A binder for this site has to cover oily side chains on a set of neighbouring helices while accommodating the charged residues scattered among them. Burying hydrocarbon is usually favorable, but taking a charge out of water without giving it a partner is costly. The target is an archaeal rubrerythrin diiron-binding domain-containing protein, and the binder is a 67-residue helical miniprotein. Every structure here is a computed model, and every binding outcome is a prediction drawn from those models.

Target sequence: MNMDSSSGKSSLSGREFGKVREDILRKTIRMKEKIGNRYNLMSQESNMDNVKSILRNLAQQELEDKALIEKLIKAGKTAYNTPISDVRDYEMLDHLISDDLEHVSANDLNGVLLSAIKTTKDLHNLLELMSKEYTEPEISGVLNMLAQHELRNKGKIEELYEEFVNKNYW

Starting binder: NSSSSSDFRLIPAIELLIDALKFLRSSGSDPNSEPFKKAKAIIRRMIDRLGGNSPITKALREELDSI

A model of the two together, with the target as the first chain:
């Protein structure tokens, strides 16, 4: 018996996209939690106060993002699209990031920050690309919102890198 | 499995992007379109940055290839 008749298709599209939207948000929460926890561990492993402070700031950034996304899930689809109108990619440090970045210890903050900038740029670019390919506003909207969040995070990491470099220069 | 600092950000990012691409395909997107091929290629380069032949890297490659 075919139970997927026409009456459910428009409602199922909204319900099905709501389910996909929630799944994307929950996977993003999981990502932010893993990254934030890793930054906290690296902070505990470092012997330098300035490195510990920067790593804790990075962890806090990820955990704040997690909390915001948890609020979006609780609010449902009525709050899925909050535009971020002034976020831009100034690419201040893009000449320093490459596909050949080497793995570094928690005590090599320079490499950690450049790797984070590279990953947030890649994630932003791909989320933005995918958001343009979805026609359903609930999915396109959440992907675009996440893309803008990653771009804002890239900017914050770039500021921390500049502070680190300038503090140790001269 | 592989390098420490890059892996902890890359793996969850790749997992998220693979799921988004799977849904894009199931929504009727043409896998031969330029945007779809570009997205798949970018995800593959992210997987390649993990390096090695660890079980997670192989699983991610297989999952991407199935899309």
């Amino acid at each position: 018996m075919n139970m997927d008749s026409s009456s459910g298709k428009s409602s199922l599209s909204g319900r099905e996209f709501g389910k996909v939207r929630e799944d994307i948000l929950r996977k993003t929460i999981r990502m932010k939690e893993k990254i934030g926890n890793r930054y906290n561990l690296m902070s505990q492993e470092s012997n330098m106060d300035n490195v510990k402070s920067i790593l804790r700031n990075l962890a806090q950034q990820e955990l704040e993002d997690k909390a915001l996304i948890e609020k979006l899930i609780k609010a449902g689809k009525t709050a899925y699209n909050t535009p971020i109108s002034d976020v831009r990619d100034y690419e201040m440090l893009d000449h320093l990031i490459s596909d050949d970045l080497e793995h570094v210890s928690a005590n090599d903050l320079n490499g950690v920050l450049l790797s984070a900038i590279k990953t947030t740029k890649d994630l932003h670019n791909l989320l933005e690309l995918m958001s343009k390919e979805y026609t359903e506003p609930e999915i396109s909207g959440v992907l675009n919102m996440l893309a803008q969040h990653e771009l804002r995070n890239k900017g914050k990491i770039e500021e921390l890198y500049e502070e680190f470099v300038n503090k140790n220069y001269w | 499995n592989s390098s420490s600092s890059s892996d902890f950000r890359l793996i969850p990012a790749i997992e998220l992007l693979i799921d988004a691409l799977k849904f894009l395909r199931s929504s009727g997107s043409d896998p031969n379109s330029e945007p779809f091929k570009k997205a798949k290629a970018i995800i593959r380069r992210m997987i390649d940055r993990l390096g090695g032949n660890s079980p997670i890297t192989k699983a991610l490659r297989e999952e991407l290839d199935s899309i």

The binder's first helix runs from target Y39 past L123 to Y134, while its second lies against the stretch around target L126. Replacements always refer to the binder.

## Variant 1: A buried arginine and two other charges

Q: What happens with R9S, E15H and K38R?

A: Binder R9 packs against target I35, A116 and T119, hydrogen-bonds to Y39 and forms a salt bridge with E62. Binder E15 grazes target K34, and binder K38 rests on target L129.

The variant is predicted to bind much more weakly than the start, and the model cannot place it reliably. Serine is probably too short to do arginine's packing, though the other replacements may contribute.

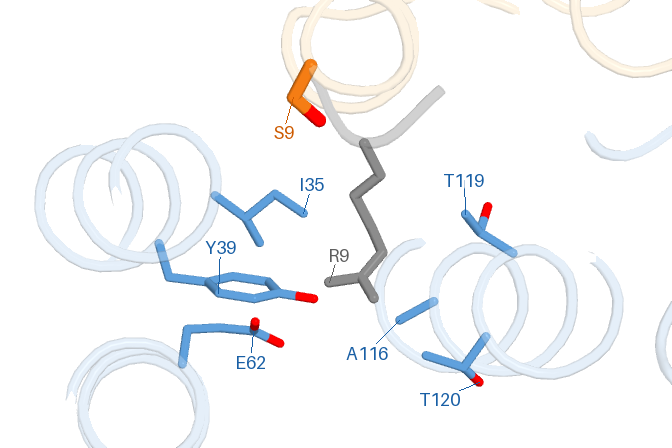
R9S overlaid on the earlier pose, with the old side chain gray, the new one orange and target residues, including I35, Y39 and E62, blue. Each close-up shows one of several predicted models, with close polar atoms joined by dashes; a bond that most other predictions lack is treated as absent in the text.

## Variant 2: Hydrophobic contacts on both helices

Q: How does the starting design take L16I, F23M and I43P?

A: Binder L16 lightly touches target I24, K27, T28 and L123. Binder F23 sits against target F17, V20 and Y134, and binder I43 against target L126.

This is a poorer predicted binder, with no dependable pose. Proline is a natural suspect, since it lacks the backbone NH that a helix needs for hydrogen bonding.

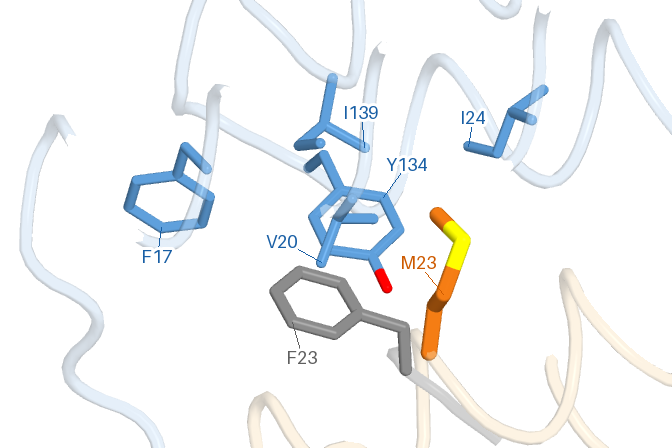
F23M beside target F17, V20 and Y134.

## Variant 3: Either end of the first helix

Q: What do F8Y, L24A and K38R do together?

A: Binder F8 lies on target I35, R38, Y39 and M42. Binder L24 packs on target E133 and Y134, with a backbone hydrogen bond to the latter, and binder K38 meets target L129.

The variant underperforms badly in silico and has no clear placement. Alanine gives up most of leucine's packing surface, and tyrosine adds a hydroxyl that needs a partner. Either could matter, as could K38R.

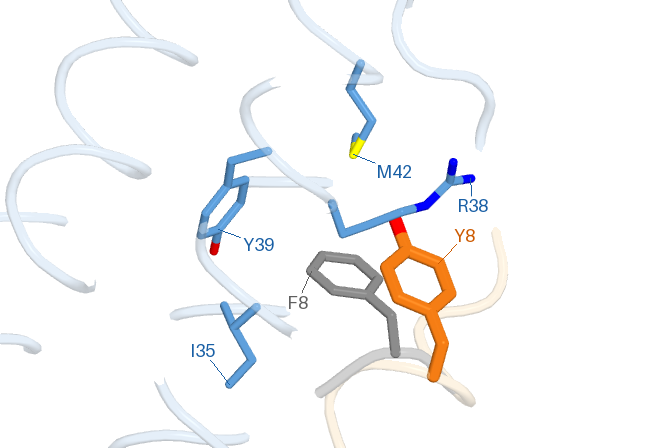
F8Y overlaid on the earlier pose, near target I35, R38, Y39 and M42.

## Variant 4: Redistributing bulk

Q: What is the effect of A13F, F23I and I43L?

A: The methyl group of binder A13 contacts target L123. Binder F23 covers target F17, V20 and Y134, while binder I43 touches target L126.

By the model, binding becomes much less likely, and no trustworthy complex emerges. Where alanine already reaches the target, a phenyl ring may simply not fit.

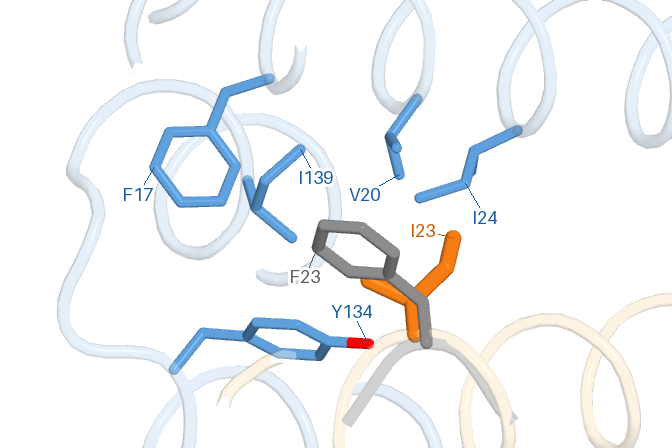
F23I overlaid on the earlier pose, with target F17, V20 and Y134.

## Variant 5: Moving charges

Q: Where do A20E, I42Y and R49Q lead?

A: The backbone of binder A20 hydrogen-bonds to target Y134, and binder I42 packs on target L126. Binder R49 leans on target K118 and pairs with D122.

Predicted binding is far weaker, and the pose is uncertain. The variant removes a salt bridge, puts an acid near a hydrophobic surface and enlarges a packed side chain, all plausible costs.

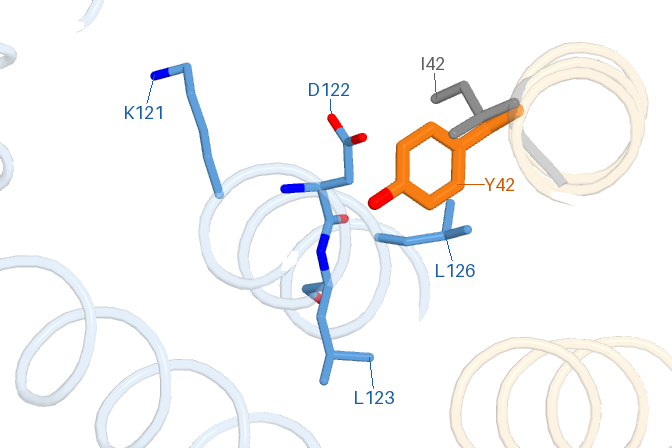
I42Y overlaid on the earlier pose, beside target D122, L123 and L126.

## Variant 6: An aspartate between charges

Q: How do S3N, D19K and K38W fare?

A: Binder S3 has no steady target contact, and binder K38 lies on target L129. Binder D19 forms a salt bridge with target K27 but also sits near the like charge of target D23.

The result is a much poorer predicted binder that the model cannot dock convincingly. Lysine at 19 could suit target D23, but would likely turn the attraction to K27 into repulsion.

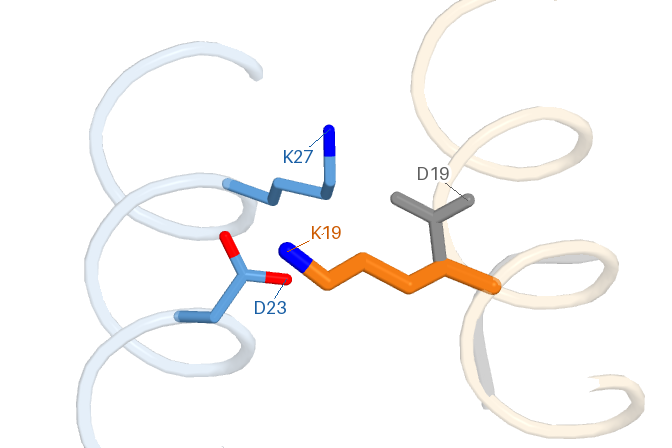
D19K overlaid on the earlier pose, next to target D23 and K27.

## Variant 7: Around target L126 and M130

Q: What follows from L21Q, I42A and I43V?

A: Binder L21 packs on target M130, and binder I42 and I43 both pack on target L126.

The variant performs about the same in silico, so the start remains the best design so far. Binder Q21 still meets target M130, and binder A42 still reaches target L126. Binder V43 only skims those two residues, while binder L16 now packs on target K27. This patch seems to tolerate smaller or more polar partners.

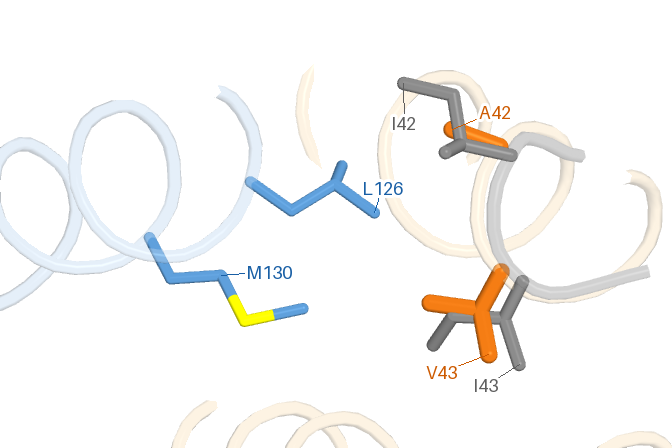
I43V and I42A with target L126 and M130.

## Variant 8: An amide and a ring

Q: What about S3T, D19N and K38F?

A: Binder S3 makes no lasting contact, binder D19 pairs with target K27, and binder K38 touches target L129.

The model rates this variant far less likely to bind and finds no reliable pose. Asparagine keeps aspartate's shape without its charge, which suggests the salt bridge matters. However, both variants that replace D19 also replace K38, so their effects cannot be separated.

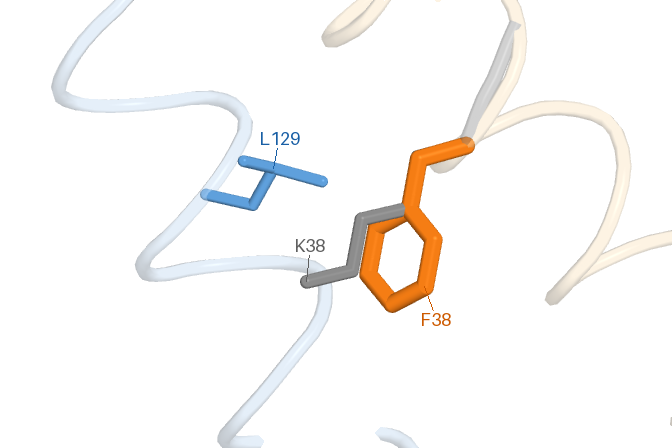
K38F overlaid on the earlier pose, beside target L129.

## Variant 9: The N-terminal serines

Q: What comes of S3N, S5F and S6T?

A: Binder S3 is free of steady contacts. Binder S5 brushes target V104, and binder S6 brushes target H103 and S115.

This variant is predicted to bind more weakly, without a well-defined placement. Such light contacts explain little, although added bulk might crowd the start of the helix.

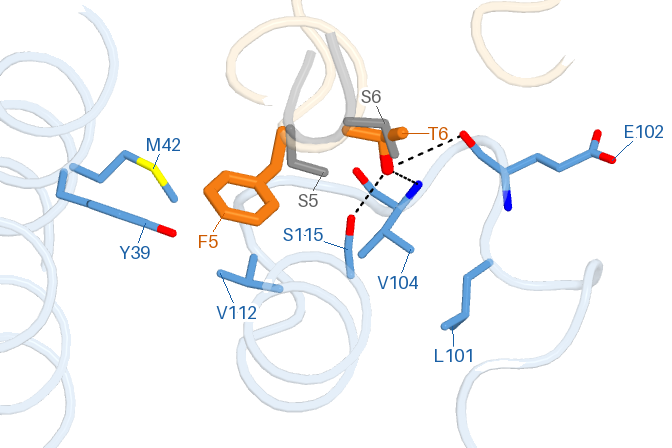
S5F and S6T near target V104, V112 and S115.

## Variant 10: Positions 5, 9 and 29

Q: How does the binder respond to S5P, R9Q and S29A?

A: Binder S5 just reaches target V104, and binder S29 just reaches target E133. Binder R9 packs among target I35, A116 and T119 and bonds to Y39 and E62.

The variant is predicted to bind much more tightly and becomes the best design so far, with all three replacements carried forward. Binder P5 packs on target S105 and A106. Binder Q9 hydrogen-bonds to target Y39, S115 and the backbone of V112, and packs on S115 and A116. Binder A29 has no steady contact, while binder F23 picks up target L12.

The salt bridge to target E62 is evidently dispensable. Glutamine may offer reach that serine lacks, without burying a charge, and proline is often comfortable at a helix's beginning. Neither is tested alone.

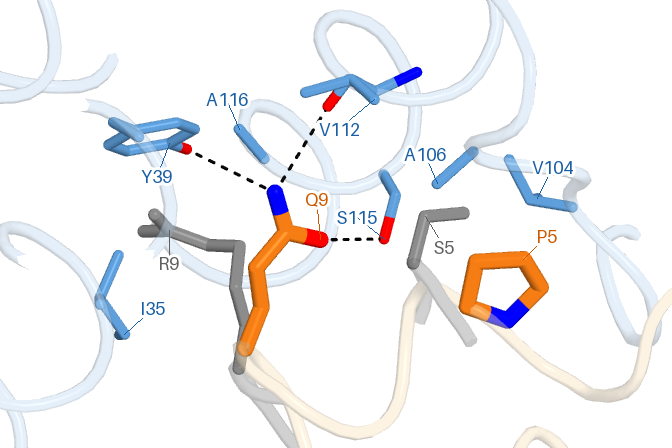
R9Q and S5P with target Y39, A106, V112, S115 and A116.

## Variant 11: Sizes along the first helix

Q: What do S2N, F8V and A20I bring?

A: Binder S2 has no regular partner. Binder F8 covers target I35, R38, Y39 and M42, and binder A20 now packs on target M130.

This variant outperforms the best design so far by a wide margin in silico, and its replacements are all kept. The pose shifts. Binder V8 holds on to target R38, Y39 and M42, binder I20 packs on target I24, and binder N2 stays uninvolved.

Binder Q9 adds packing on target I35 and Y39 but loses its hydrogen bonds to V112 and S115. Binder S6 gains a backbone hydrogen bond with target S115, and binder P5 leaves target S105. Less bulk at 8 and more at 20 may together let the helix settle better.

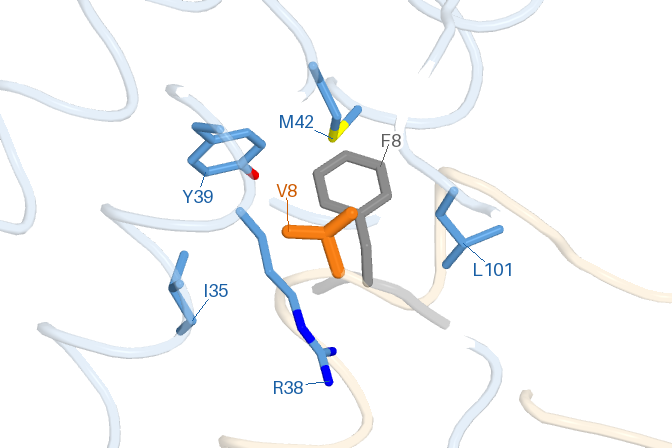
F8V near target R38, Y39 and M42, with the old binder laid onto the new pose.

## Variant 12: Two bases and a tyrosine

Q: What changes with P12R, I18Y and F23K?

A: Binder P12 packs on target I35, and binder I18 has no steady contact. In the shifted pose, binder F23 lies on target D23, I24 and K27.

Predicted binding falls far below the best design so far. Binder R12 touches target M31 and I35, and binder Y18 finds no partner. Binder K23 forms a salt bridge with target D23 but approaches the positive K27. Binder Q9 loses its hydrogen bond to target Y39, as does binder S6 to target S115. Placing charges against oily or like-charged neighbours probably costs more than the new pairing returns.

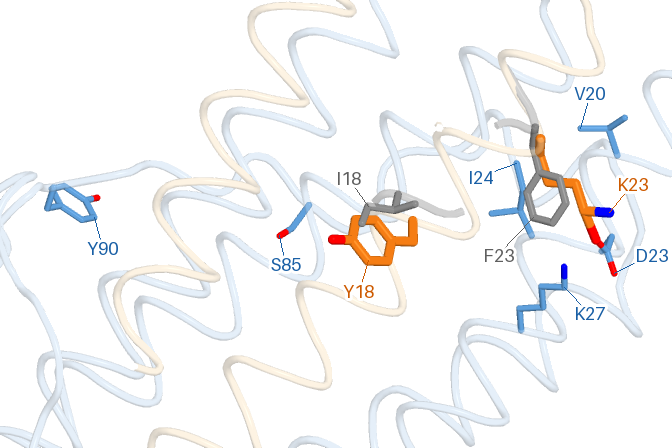
F23K and I18Y, with target V20, D23, I24, K27 and Y90.

## Variant 13: The interface's edge

Q: How do L21Y, K22Q and P55S play out?

A: Binder L21 now only grazes target L126 and M130, binder K22 has no steady partner, and binder P55 skims target L96.

The variant is less likely to bind, by the model. None of the new side chains makes a lasting contact. Binder I20 trades target I24 for L143, and binder F23 trades target D23 and K27 for V20, hinting that peripheral changes can unseat the helix.

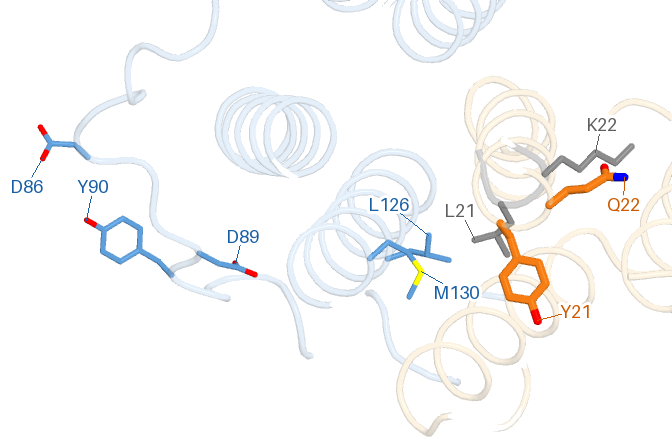
L21Y and K22Q, with target Y90, L126 and M130.

## Variant 14: Similar side chains

Q: What results from L16I, I18L and K22R?

A: Binder L16 packs on target K27, T28 and M31. Binder I18 and K22 have no steady contacts.

This is a poorer predicted binder than the best design so far. Binder I16 keeps target K27 and M31 but misses T28, and the other two remain unengaged. Binder F23 again slips off target D23 and K27. Isoleucine branches closer to the backbone and may fit less well, consistent with variant 2, which also carries L16I.

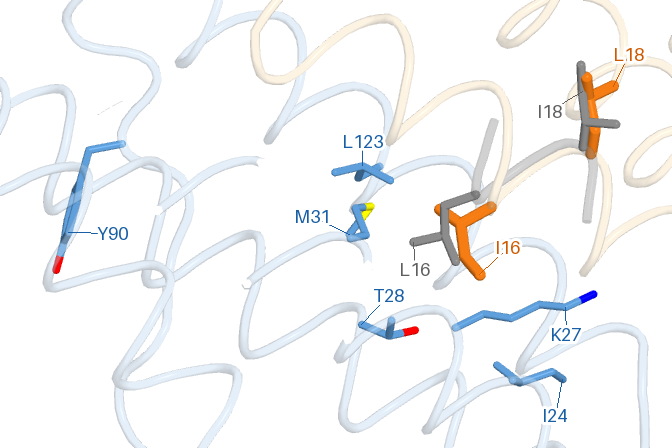
L16I and I18L, with target K27, T28, M31 and Y90.

## Variant 15: Three aliphatic positions

Q: What happens with V8A, L24Q and L60I?

A: Binder V8 packs on target R38, Y39 and M42. Binder L24 sits against target M130, Y134 and L143, with a backbone hydrogen bond to Y134. Binder L60 lightly touches target L93.

The variant is predicted to bind much more weakly, and its placement is unresolved. Alanine may be too small at 8, and glutamine too polar for the oily surroundings of 24.

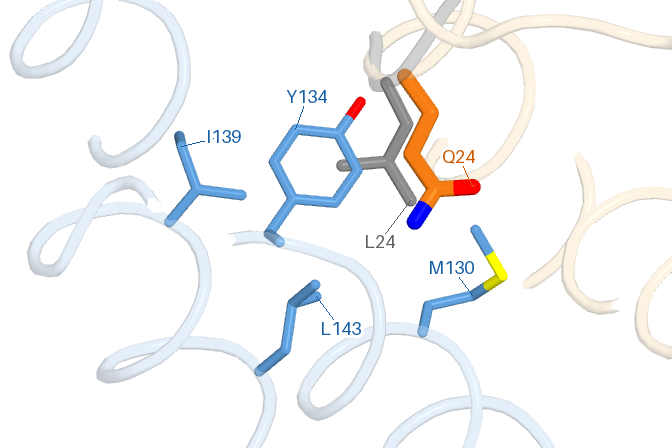
L24Q overlaid on the earlier pose, among target M130, Y134, I139 and L143.

## Variant 16: Valines and a tyrosine

Q: What is the effect of P5V, I11V and R25Y?

A: Binder P5 skims target M42, L101 and V112, binder I11 skims target I97, and binder R25 has no steady contact.

The variant underperforms the best design so far in silico. Binder V5 packs on target A106 and V112 and forms a backbone hydrogen bond with V104, while binder V11 and Y25 make no steady contacts. Binder V8 loses target Y39 and M42, and binder S6 loses its bond to target S115. The new grip may pull the helix away from more useful contacts.

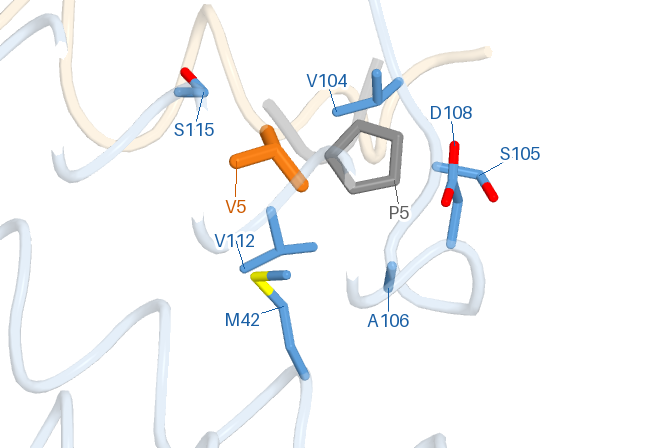
P5V beside target V104, A106 and V112.

## What the target wants

The best design overall is variant 11, a much better predicted binder than the start, with a confidently modeled interface. It carries S2N, S5P, F8V, R9Q, A20I and S29A.

Final binder: NNSSPSDVQLIPAIELLIDILKFLRSSGADPNSEPFKKAKAIIRRMIDRLGGNSPITKALREELDSI

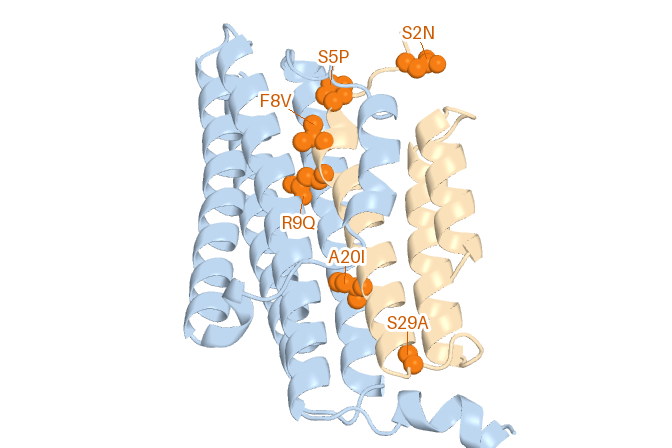
The final complex, with the target pale blue, the binder pale orange and side chains that differ from the start as orange spheres.

Because the replacements come in groups, each positional preference is an inference. The predictions favor a first helix that begins with proline at 5, followed by a compact hydrophobe at 8 against target R38, Y39 and M42. At 9 they favor a neutral amide long enough to hydrogen-bond to target Y39.

Further along, the favored binder keeps P12 on target I35 and a small A13 on target L123. Hydrophobes carry the rest of the helix: binder L16 on target K27, T28 and M31, binder L17 on target L123, L126 and L127, binder I20 and F23 around target I24, and binder L24 on target M130, Y134 and L143.

Salt bridges flank this strip, joining binder E15, D19 and R49 to target K34, K27 and D122, respectively. The second helix covers target L126 and appears to tolerate smaller side chains at 42 and 43.

The predictions discourage proline within that second helix, a large ring at 13, new charges at 12, 20 or 23, and a small or polar residue at 24. Replacing binder D19 or K38 also accompanies only poor results. An added contact is not enough by itself, since it can come at the expense of how the whole helix sits.